Scientist: The target is a YfbU family protein from Bacillus: MEISKTERLILMNQYLILEKLYTEDENRYKSLRIALEKGYTKNYHDISSELNEELSKGECEFVNEVLKMYEALTRSYNRLQDNKGIDEKQLKFKGFDLNSEEAKYADYAHYCMHTLLLYNDVKSDYEFETYDSHTRMTSKYEKMLAVWESTGDKIYLNVQDIENIINA

The starting minibinder is: GKEEKKALKEFSKKGHKASQKFLRKSDETGDPDKEFEKFKKELKKINKKYPETEIQFMARVEIMSDVRKEPKKKLAQ

Predicted complex (target, then binder):
């Protein structure tokens, strides 16, 4: 990680402030401040190690569309007088594969539901839920979204709409 | 803290109910723009009681605004 001289000075001063404000983490902030002050370039990556790669607007929108679809599926299913043989297990949002590039999508879904408090009908009640499907889901969700987008009413799904989406 | 968790839990419950009411009323009246303004006012009352919910308030307004703008397809008519 390369840091300009100006960035190094700014970061050094910020860690000095944090060092003084947060005595419970004083040693960590002091270590980073000294690394910047003395120029220990090997240790510069510790500054950014807590920063994840950015999730693009398009990737965020993809996850939101998946969550909106599952919310529509759940709400529509719950309005049915008879389940009509629909496999309720297929209505559960399974998340994304945490052992792949999809981990960032699972993390974002969790943020939307547990921090932003959106998609209440989709949100898990399990405190330590990570939304790990243990298998890649992106291709399946893209097929489901294509079917969902073709419905006449994306909010009020009938039985056939639900079946077509979950079996996509 | 404990007070913040209580505020977030109450906002989540009432925000969810407000979203459901907005969807139902928009369908019943055929005027989603007017119902969206009522939804925002209802949600703002909760946010004023619990100012710490500002981020959740803005996120829900944005998501429901997107839902309001989605056209219904005429194949169902």
């Amino acid at each position: 990680m390369e840091i300009s001289k100006t960035e190094r000075l700014i970061l050094m001063n910020q860690y000095l402030i944090l060092e003084k404000l947060y005595t419970e983490d004083e040693n960590r902030y002091k270590s980073l401040r000294i690394a910047l002050e003395k120029g220990y370039t090997k240790n510069y990556h510790d500054i950014s190690s807590e920063l994840n790669e950015e999730l693009s607007k398009g990737e965020c929108e993809f996850v939101n569309e998946v969550l909106k679809m599952y919310e529509a599926l759940t709400r529509s299913y719950n309005r049915l007088q008879d389940n009509k043989g629909i496999d309720e297990k297929q209505l559960k949002f399974k998340g994304f594969d945490l052992n792949s590039e999809e981990a960032k999508y699972a993390d974002y879904a969790h943020y939307c539901m547990h921090t932003l408090l959106l998609y209440n009908d989709v949100k898990s009640d399990y405190e330590f839920e990570t939304y790990d499907s243990h298998t890649r889901m992106t291709s399946k969700y893209e097929k489901m979204l294509a079917v969902w987008e073709s419905t006449g009413d994306k909010i009020y799904l009938n039985v056939q709409d639900i079946e077509n989406i979950i079996n996509a | 803290g404990k007070e913040e968790k209580k505020a977030l839990k109450e906002f989540s419950k009432k925000g969810h109910k407000a979203s459901q009411k907005f969807l139902r009323k928009s369908d019943e009246t055929g005027d989603p723009d007017k119902e969206f303004e009522k939804f925002k006012k209802e949600l703002k009352k909760i946010n004023k009681k619990y100012p710490e919910t500002e981020i959740q308030f803005m996120a829900r307004v944005e998501i429901m605004s997107d839902v309001r703008k989605e056209p219904k397809k005429k194949l169902a008519q």

Colleague: All structures and binding effects here are computed, not measured.

Scientist: If you change the binder's H to L at position 16 and R to M at position 60, what would you anticipate?

Colleague: A large decline in predicted binding. On binder helix 1, H16 rests against target N120 and hydrogen-bonds to D121. On helix 3, R60 touches target L118 and hydrogen-bonds to N120 and the L117 backbone. Neither new side chain can form those bonds, which may be why no reliable pose emerges.

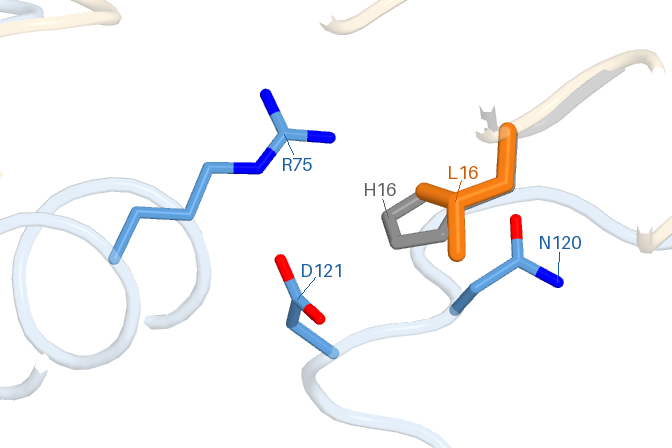
H to L at position 16, overlaid on the earlier pose, with the old side chain gray, the new orange, and target R75, N120 and D121 blue. The close-ups each come from a single predicted structure, whose polar contacts are dashed; the discussion ignores those that don't recur across predictions.

Scientist: Are A to L at position 59 and I to L at position 63 tolerated together?

Colleague: No, predicted affinity falls sharply. Binder A59 sits against target L116, and I63 against target K68, L118 and Y119. The variant has no dependable pose. Leucine may crowd alanine's space, though this step cannot separate the changes.

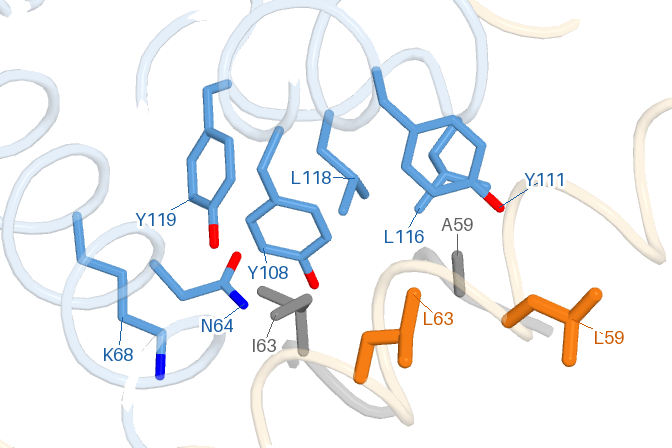
Leucines at binder positions 59 and 63, overlaid on the earlier pose near target K68, L116, L118 and Y119.

Scientist: Does R to D at position 24, with I to L at position 63, weaken binding?

Colleague: No, it strengthens predicted binding, and both changes carry forward. Binder R24 only grazes target Y156, whereas D24 makes hydrogen bonds with it, one involving backbone, and a salt bridge with target R79. An acid plausibly suits that positive neighbor better. Binder L63 keeps isoleucine's partners, which casts suspicion on position 59 in the previous step.

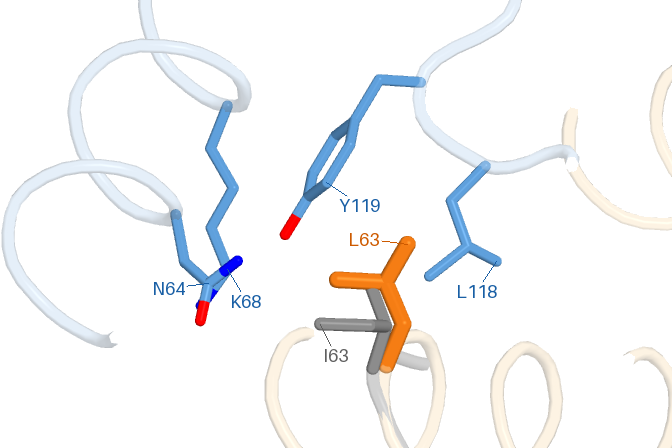
I to L at position 63, beside target K68, L118 and Y119.

Scientist: What's the outcome of L to F at position 23 with D to K at position 66?

Colleague: A large predicted reduction. Binder L23 lies against target R75 and I155, with a backbone hydrogen bond to Y156, while binder D66 brushes target K68. The ring may be too bulky, or the lysines may repel, but there is no trustworthy pose to check.

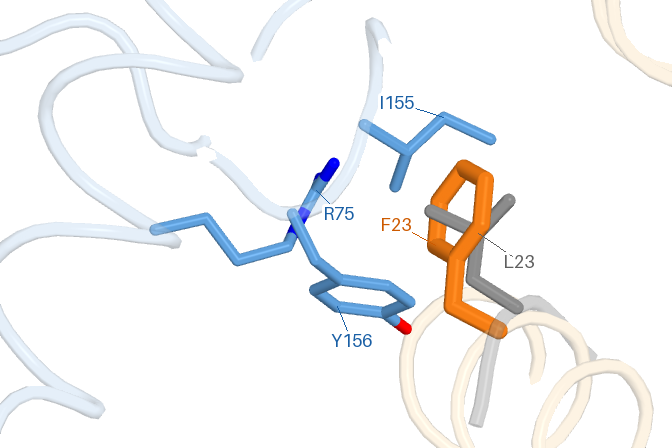
L to F at position 23, overlaid on the earlier pose near target R75, I155 and Y156.

Scientist: Is it correct that R to S at position 60, with K to Y at position 74, outperforms the running best?

Colleague: No, it is predicted to do far worse. Serine is probably too short to reach arginine's hydrogen-bond partners, target L117 and N120. Replacing binder K74, which touches target G152, could also contribute.

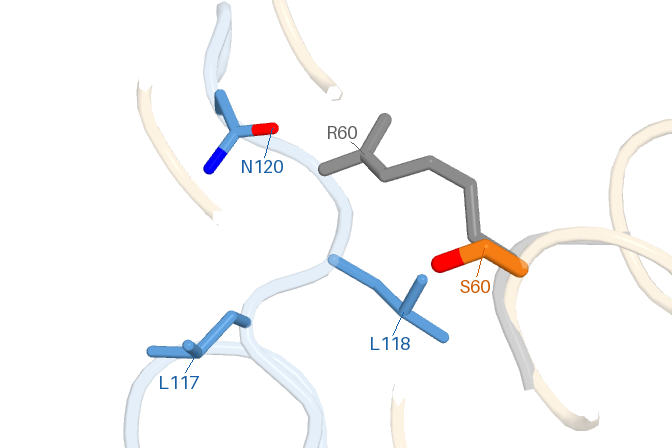
R to S at position 60, overlaid on the earlier pose near target L117, L118 and N120.

Scientist: Do Q to D at position 20 and R to Q at position 60 reduce affinity?

Colleague: Yes, modelled affinity drops steeply. Binder Q20 hydrogen-bonds to target D121, so aspartate would bring two acids together. Glutamine at 60 remains polar but lacks arginine's reach and charge. Either could account for the loss.

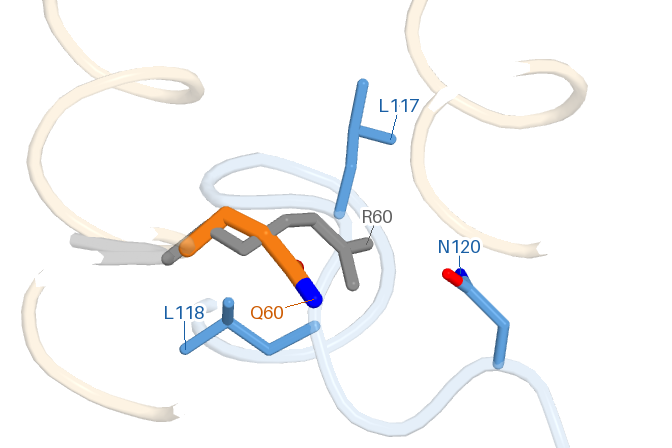
R to Q at position 60, with target L117, L118 and N120.

Scientist: What would you anticipate from Q to L at position 20 alone?

Colleague: A large predicted decline, with no convincing pose. Leucine cannot keep the hydrogen bond to target D121, suggesting that this acid needs a donor opposite it.

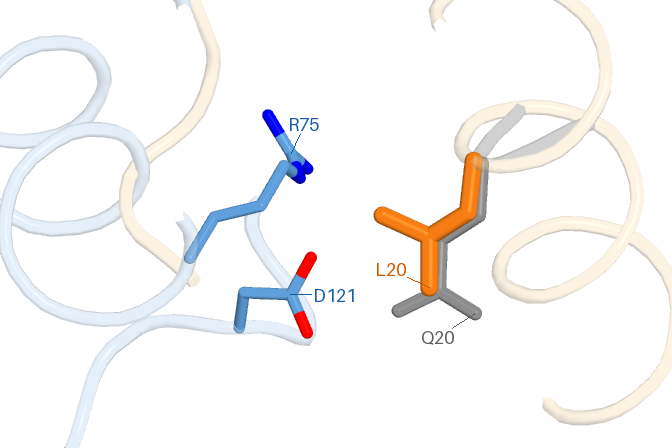
Q to L at position 20, overlaid on the earlier pose near target R75 and D121.

Scientist: Are D to F at position 27 and A to V at position 59 tolerated?

Colleague: No, much of the predicted affinity is lost. Binder D27 touches target Y156 and lies near the like-charged D153, so a neutral ring seems reasonable. But binder A59 nestles against target L116 and L118, where branched valine may not fit. Neither change is isolated.

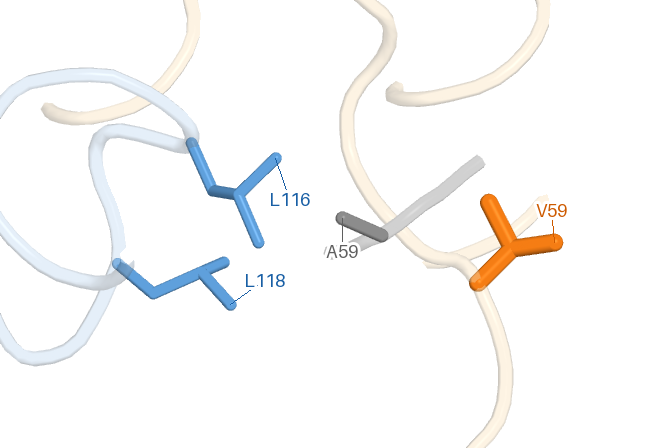
A to V at position 59, overlaid on the earlier pose near target L116 and L118.

Scientist: Does E to V at position 52 weaken binding?

Colleague: Yes, greatly, in the prediction. E52 sits in a binder loop with no consistent target partner, so the contacts don't explain this.

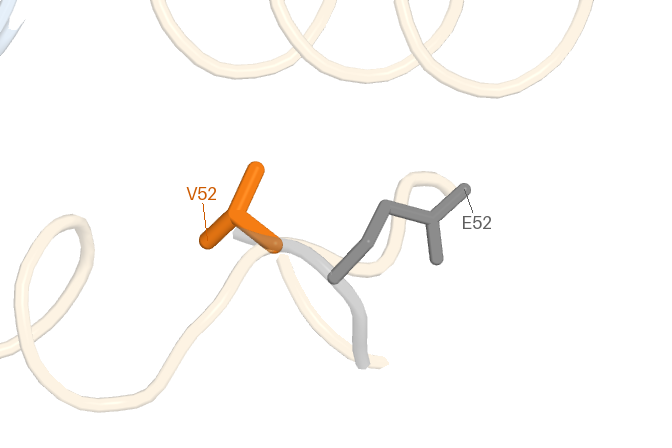
E to V at position 52, overlaid on the earlier pose, with no target residue close enough to draw.

Scientist: What's the outcome of L to E at position 8 together with E to V at position 52?

Colleague: A predicted improvement, and both join the running best. On binder helix 1, E8 leans on target L117 as leucine does, and binder V52 just grazes it. Meanwhile, binder Q56 and R60 lose their packing against target L116 and L118, respectively. Since V52 alone fares badly, E8 makes the difference in that setting. It might offset the removed negative charge, but the contacts offer no clear reason.

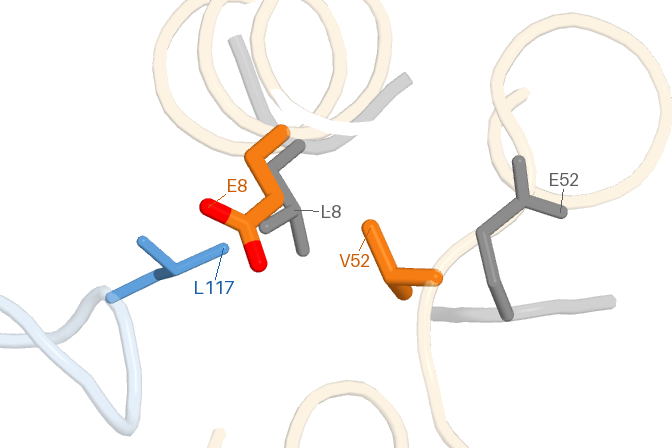
L to E at position 8 and E to V at position 52, with target L117.

Scientist: Is it correct that P to F at position 71 outperforms the running best?

Colleague: Correct, predicted binding improves, and the change is kept. P71 on binder helix 3 has no lasting target contact, while F71 settles against target I155 and Y156, plausibly covering hydrophobic surface. Nearby, binder E70 gains packing against target K154 and I155, and binder K74 against target D153. That acid loses its salt bridge with binder K72 but is no longer close to binder D27, and binder L23 leaves target I155.

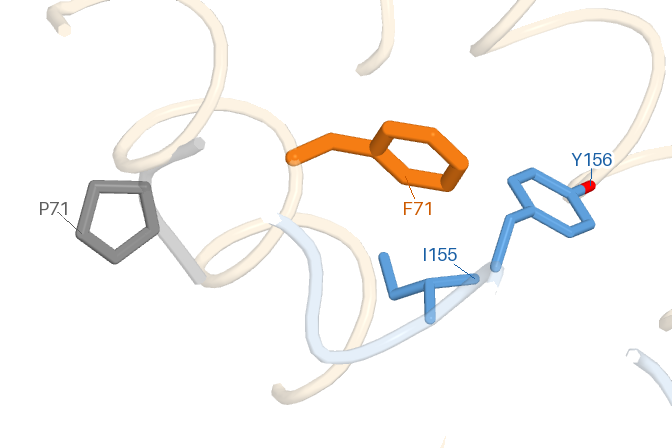
P to F at position 71, with the old binder overlaid on the new pose beside target I155 and Y156.

Scientist: Do S to D at position 12 and D to L at position 66 reduce affinity?

Colleague: Yes, computed affinity decreases sharply. Binder S12 touches target L117 and hydrogen-bonds to N120, a spot that may not suit a charge. Binder D66 now has a salt bridge with target K68, which leucine cannot preserve.

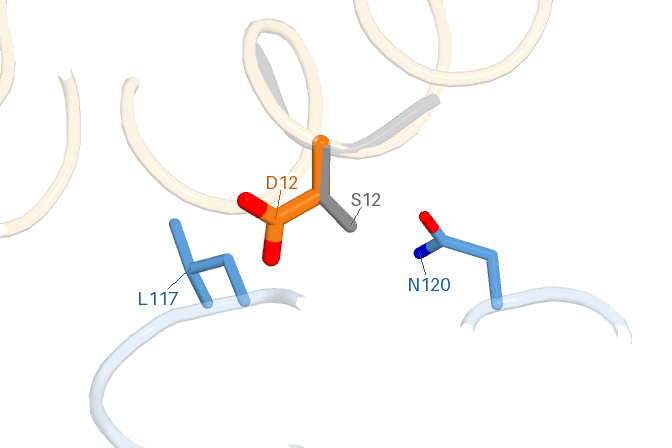
S to D at position 12, overlaid on the earlier pose near target L117 and N120.

Scientist: What would you expect from H to L at position 16 with Q to W at position 56?

Colleague: A steep predicted decline. Leucine gives up histidine's hydrogen bond to target D121. Binder Q56 bonds to the backbone of target T115 and touches L117, and bulky tryptophan is unlikely to reproduce that geometry.

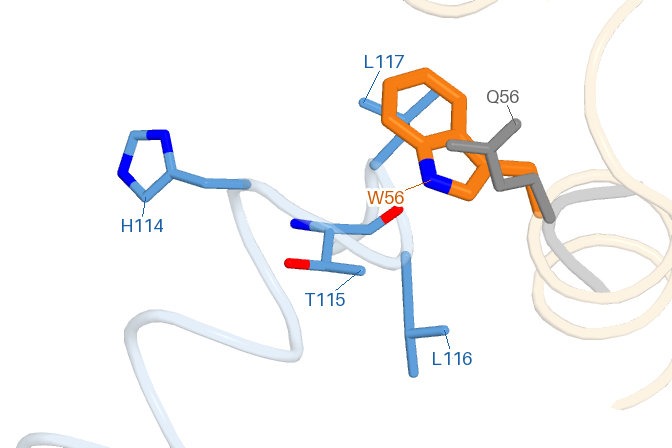
Q to W at position 56, overlaid on the earlier pose near target T115, L116 and L117.

Scientist: Are S to L at position 12 and R to M at position 60 tolerated?

Colleague: No, predicted affinity suffers heavily. Both original residues hydrogen-bond to target N120, and neither replacement can stand in. Despite its leucines, this target loop seems to need polar partners.

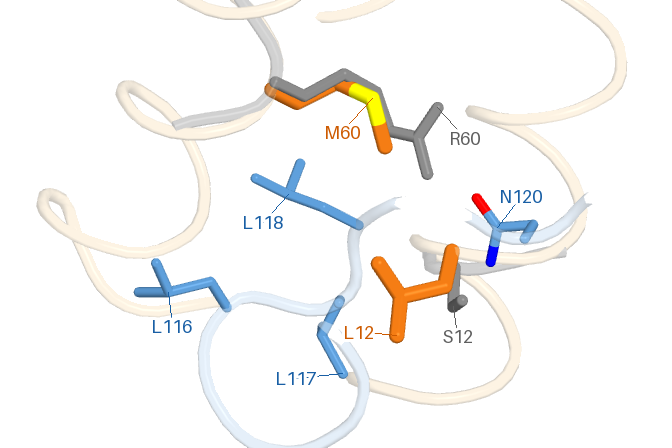
S to L at position 12 and R to M at position 60, overlaid on the earlier pose near target L117, L118 and N120.

Scientist: Do K to E at position 5 and H to L at position 16 weaken binding?

Colleague: Yes, modelled binding is far weaker. Binder K5 has no regular target contact, so losing histidine's fit against target N120 and D121 is the likelier cause. Still, position 52 shows that residues without contacts can matter.

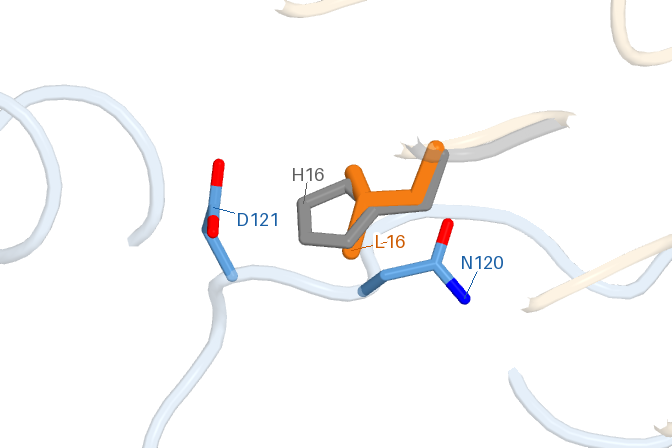
H to L at position 16, overlaid on the earlier pose near target N120 and D121.

Scientist: What's the outcome of A to L at position 59 with L to F at position 63?

Colleague: A large reduction in predicted binding. Between them, binder A59 and L63 already fit against target K68, L116, L118 and Y119. Enlarging both may overfill that patch.

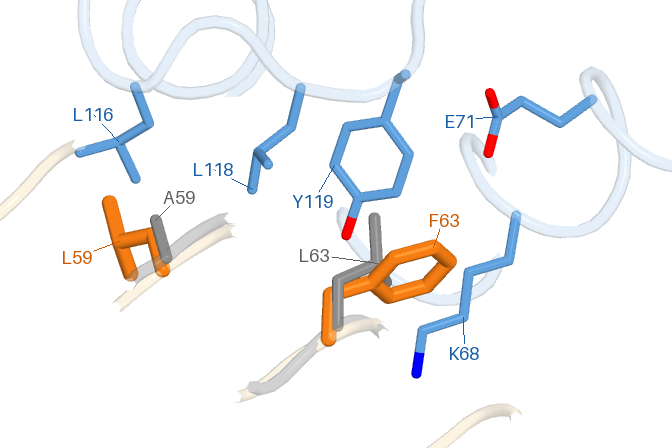
A to L at position 59 and L to F at position 63, overlaid on the earlier pose near target K68, L116, L118 and Y119.

Scientist: Is it correct that R to Y at position 60, with D to E at position 66, beats the running best?

Colleague: No, it is predicted to fall far behind. Tyrosine probably cannot bridge target N120 and the L117 backbone as arginine does. Glutamate keeps the charge facing target K68, though its extra length could disturb the salt bridge.

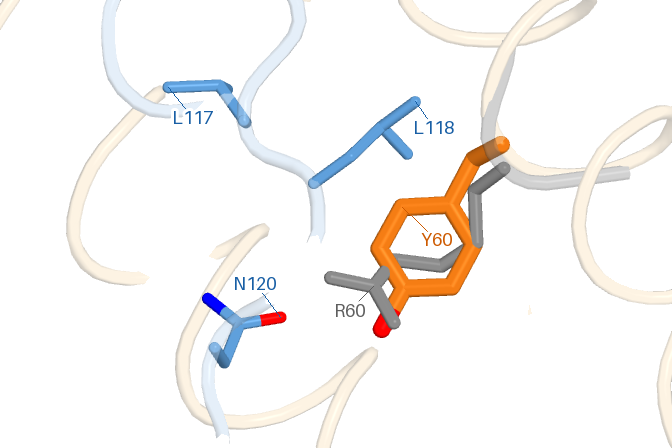
R to Y at position 60, overlaid on the earlier pose near target L117, L118 and N120.

Scientist: Which design is best overall?

Colleague: The one carrying E8, D24, V52, L63 and F71. It has a confidently modelled interface and is predicted to bind far better than the start: GKEEKKAEKEFSKKGHKASQKFLDKSDETGDPDKEFEKFKKELKKINKKYPVTEIQFMARVELMSDVRKEFKKKLAQ

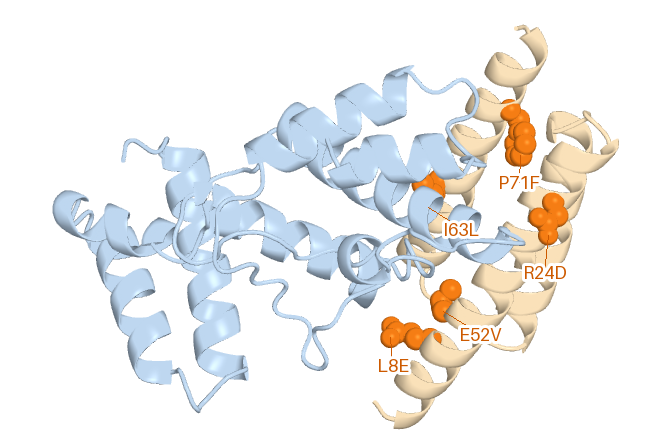
The final complex, with the target pale blue, the binder pale orange, and side chains that differ from the start as orange spheres.

Scientist: So what does this target want from a binder?

Colleague: The predictions favor polar partners for the target stretch from T115 to D121, supplied by binder S12, H16, Q56 and R60. They also favor keeping binder Q20, although its hydrogen bond does not appear in the final interface. Against the target's L116, L118 and Y119, they prefer modest hydrophobic side chains: alanine at 59 and leucine at 63.

Around target I155 and Y156, they favor an aromatic ring at binder position 71, with L23, D24 and D27 also engaging the tyrosine. Binder D66, E70 and K74 pair with the opposite charges of target K68, K154 and D153, while the earlier bridge to target R79 does not persist.

They argue against extra bulk at binder position 59, hydrophobic replacements for the hydrogen-bonding residues, and giving up R60 or D66. Most of that evidence comes from paired changes, so the overall pattern is firmer than the verdict on any one position.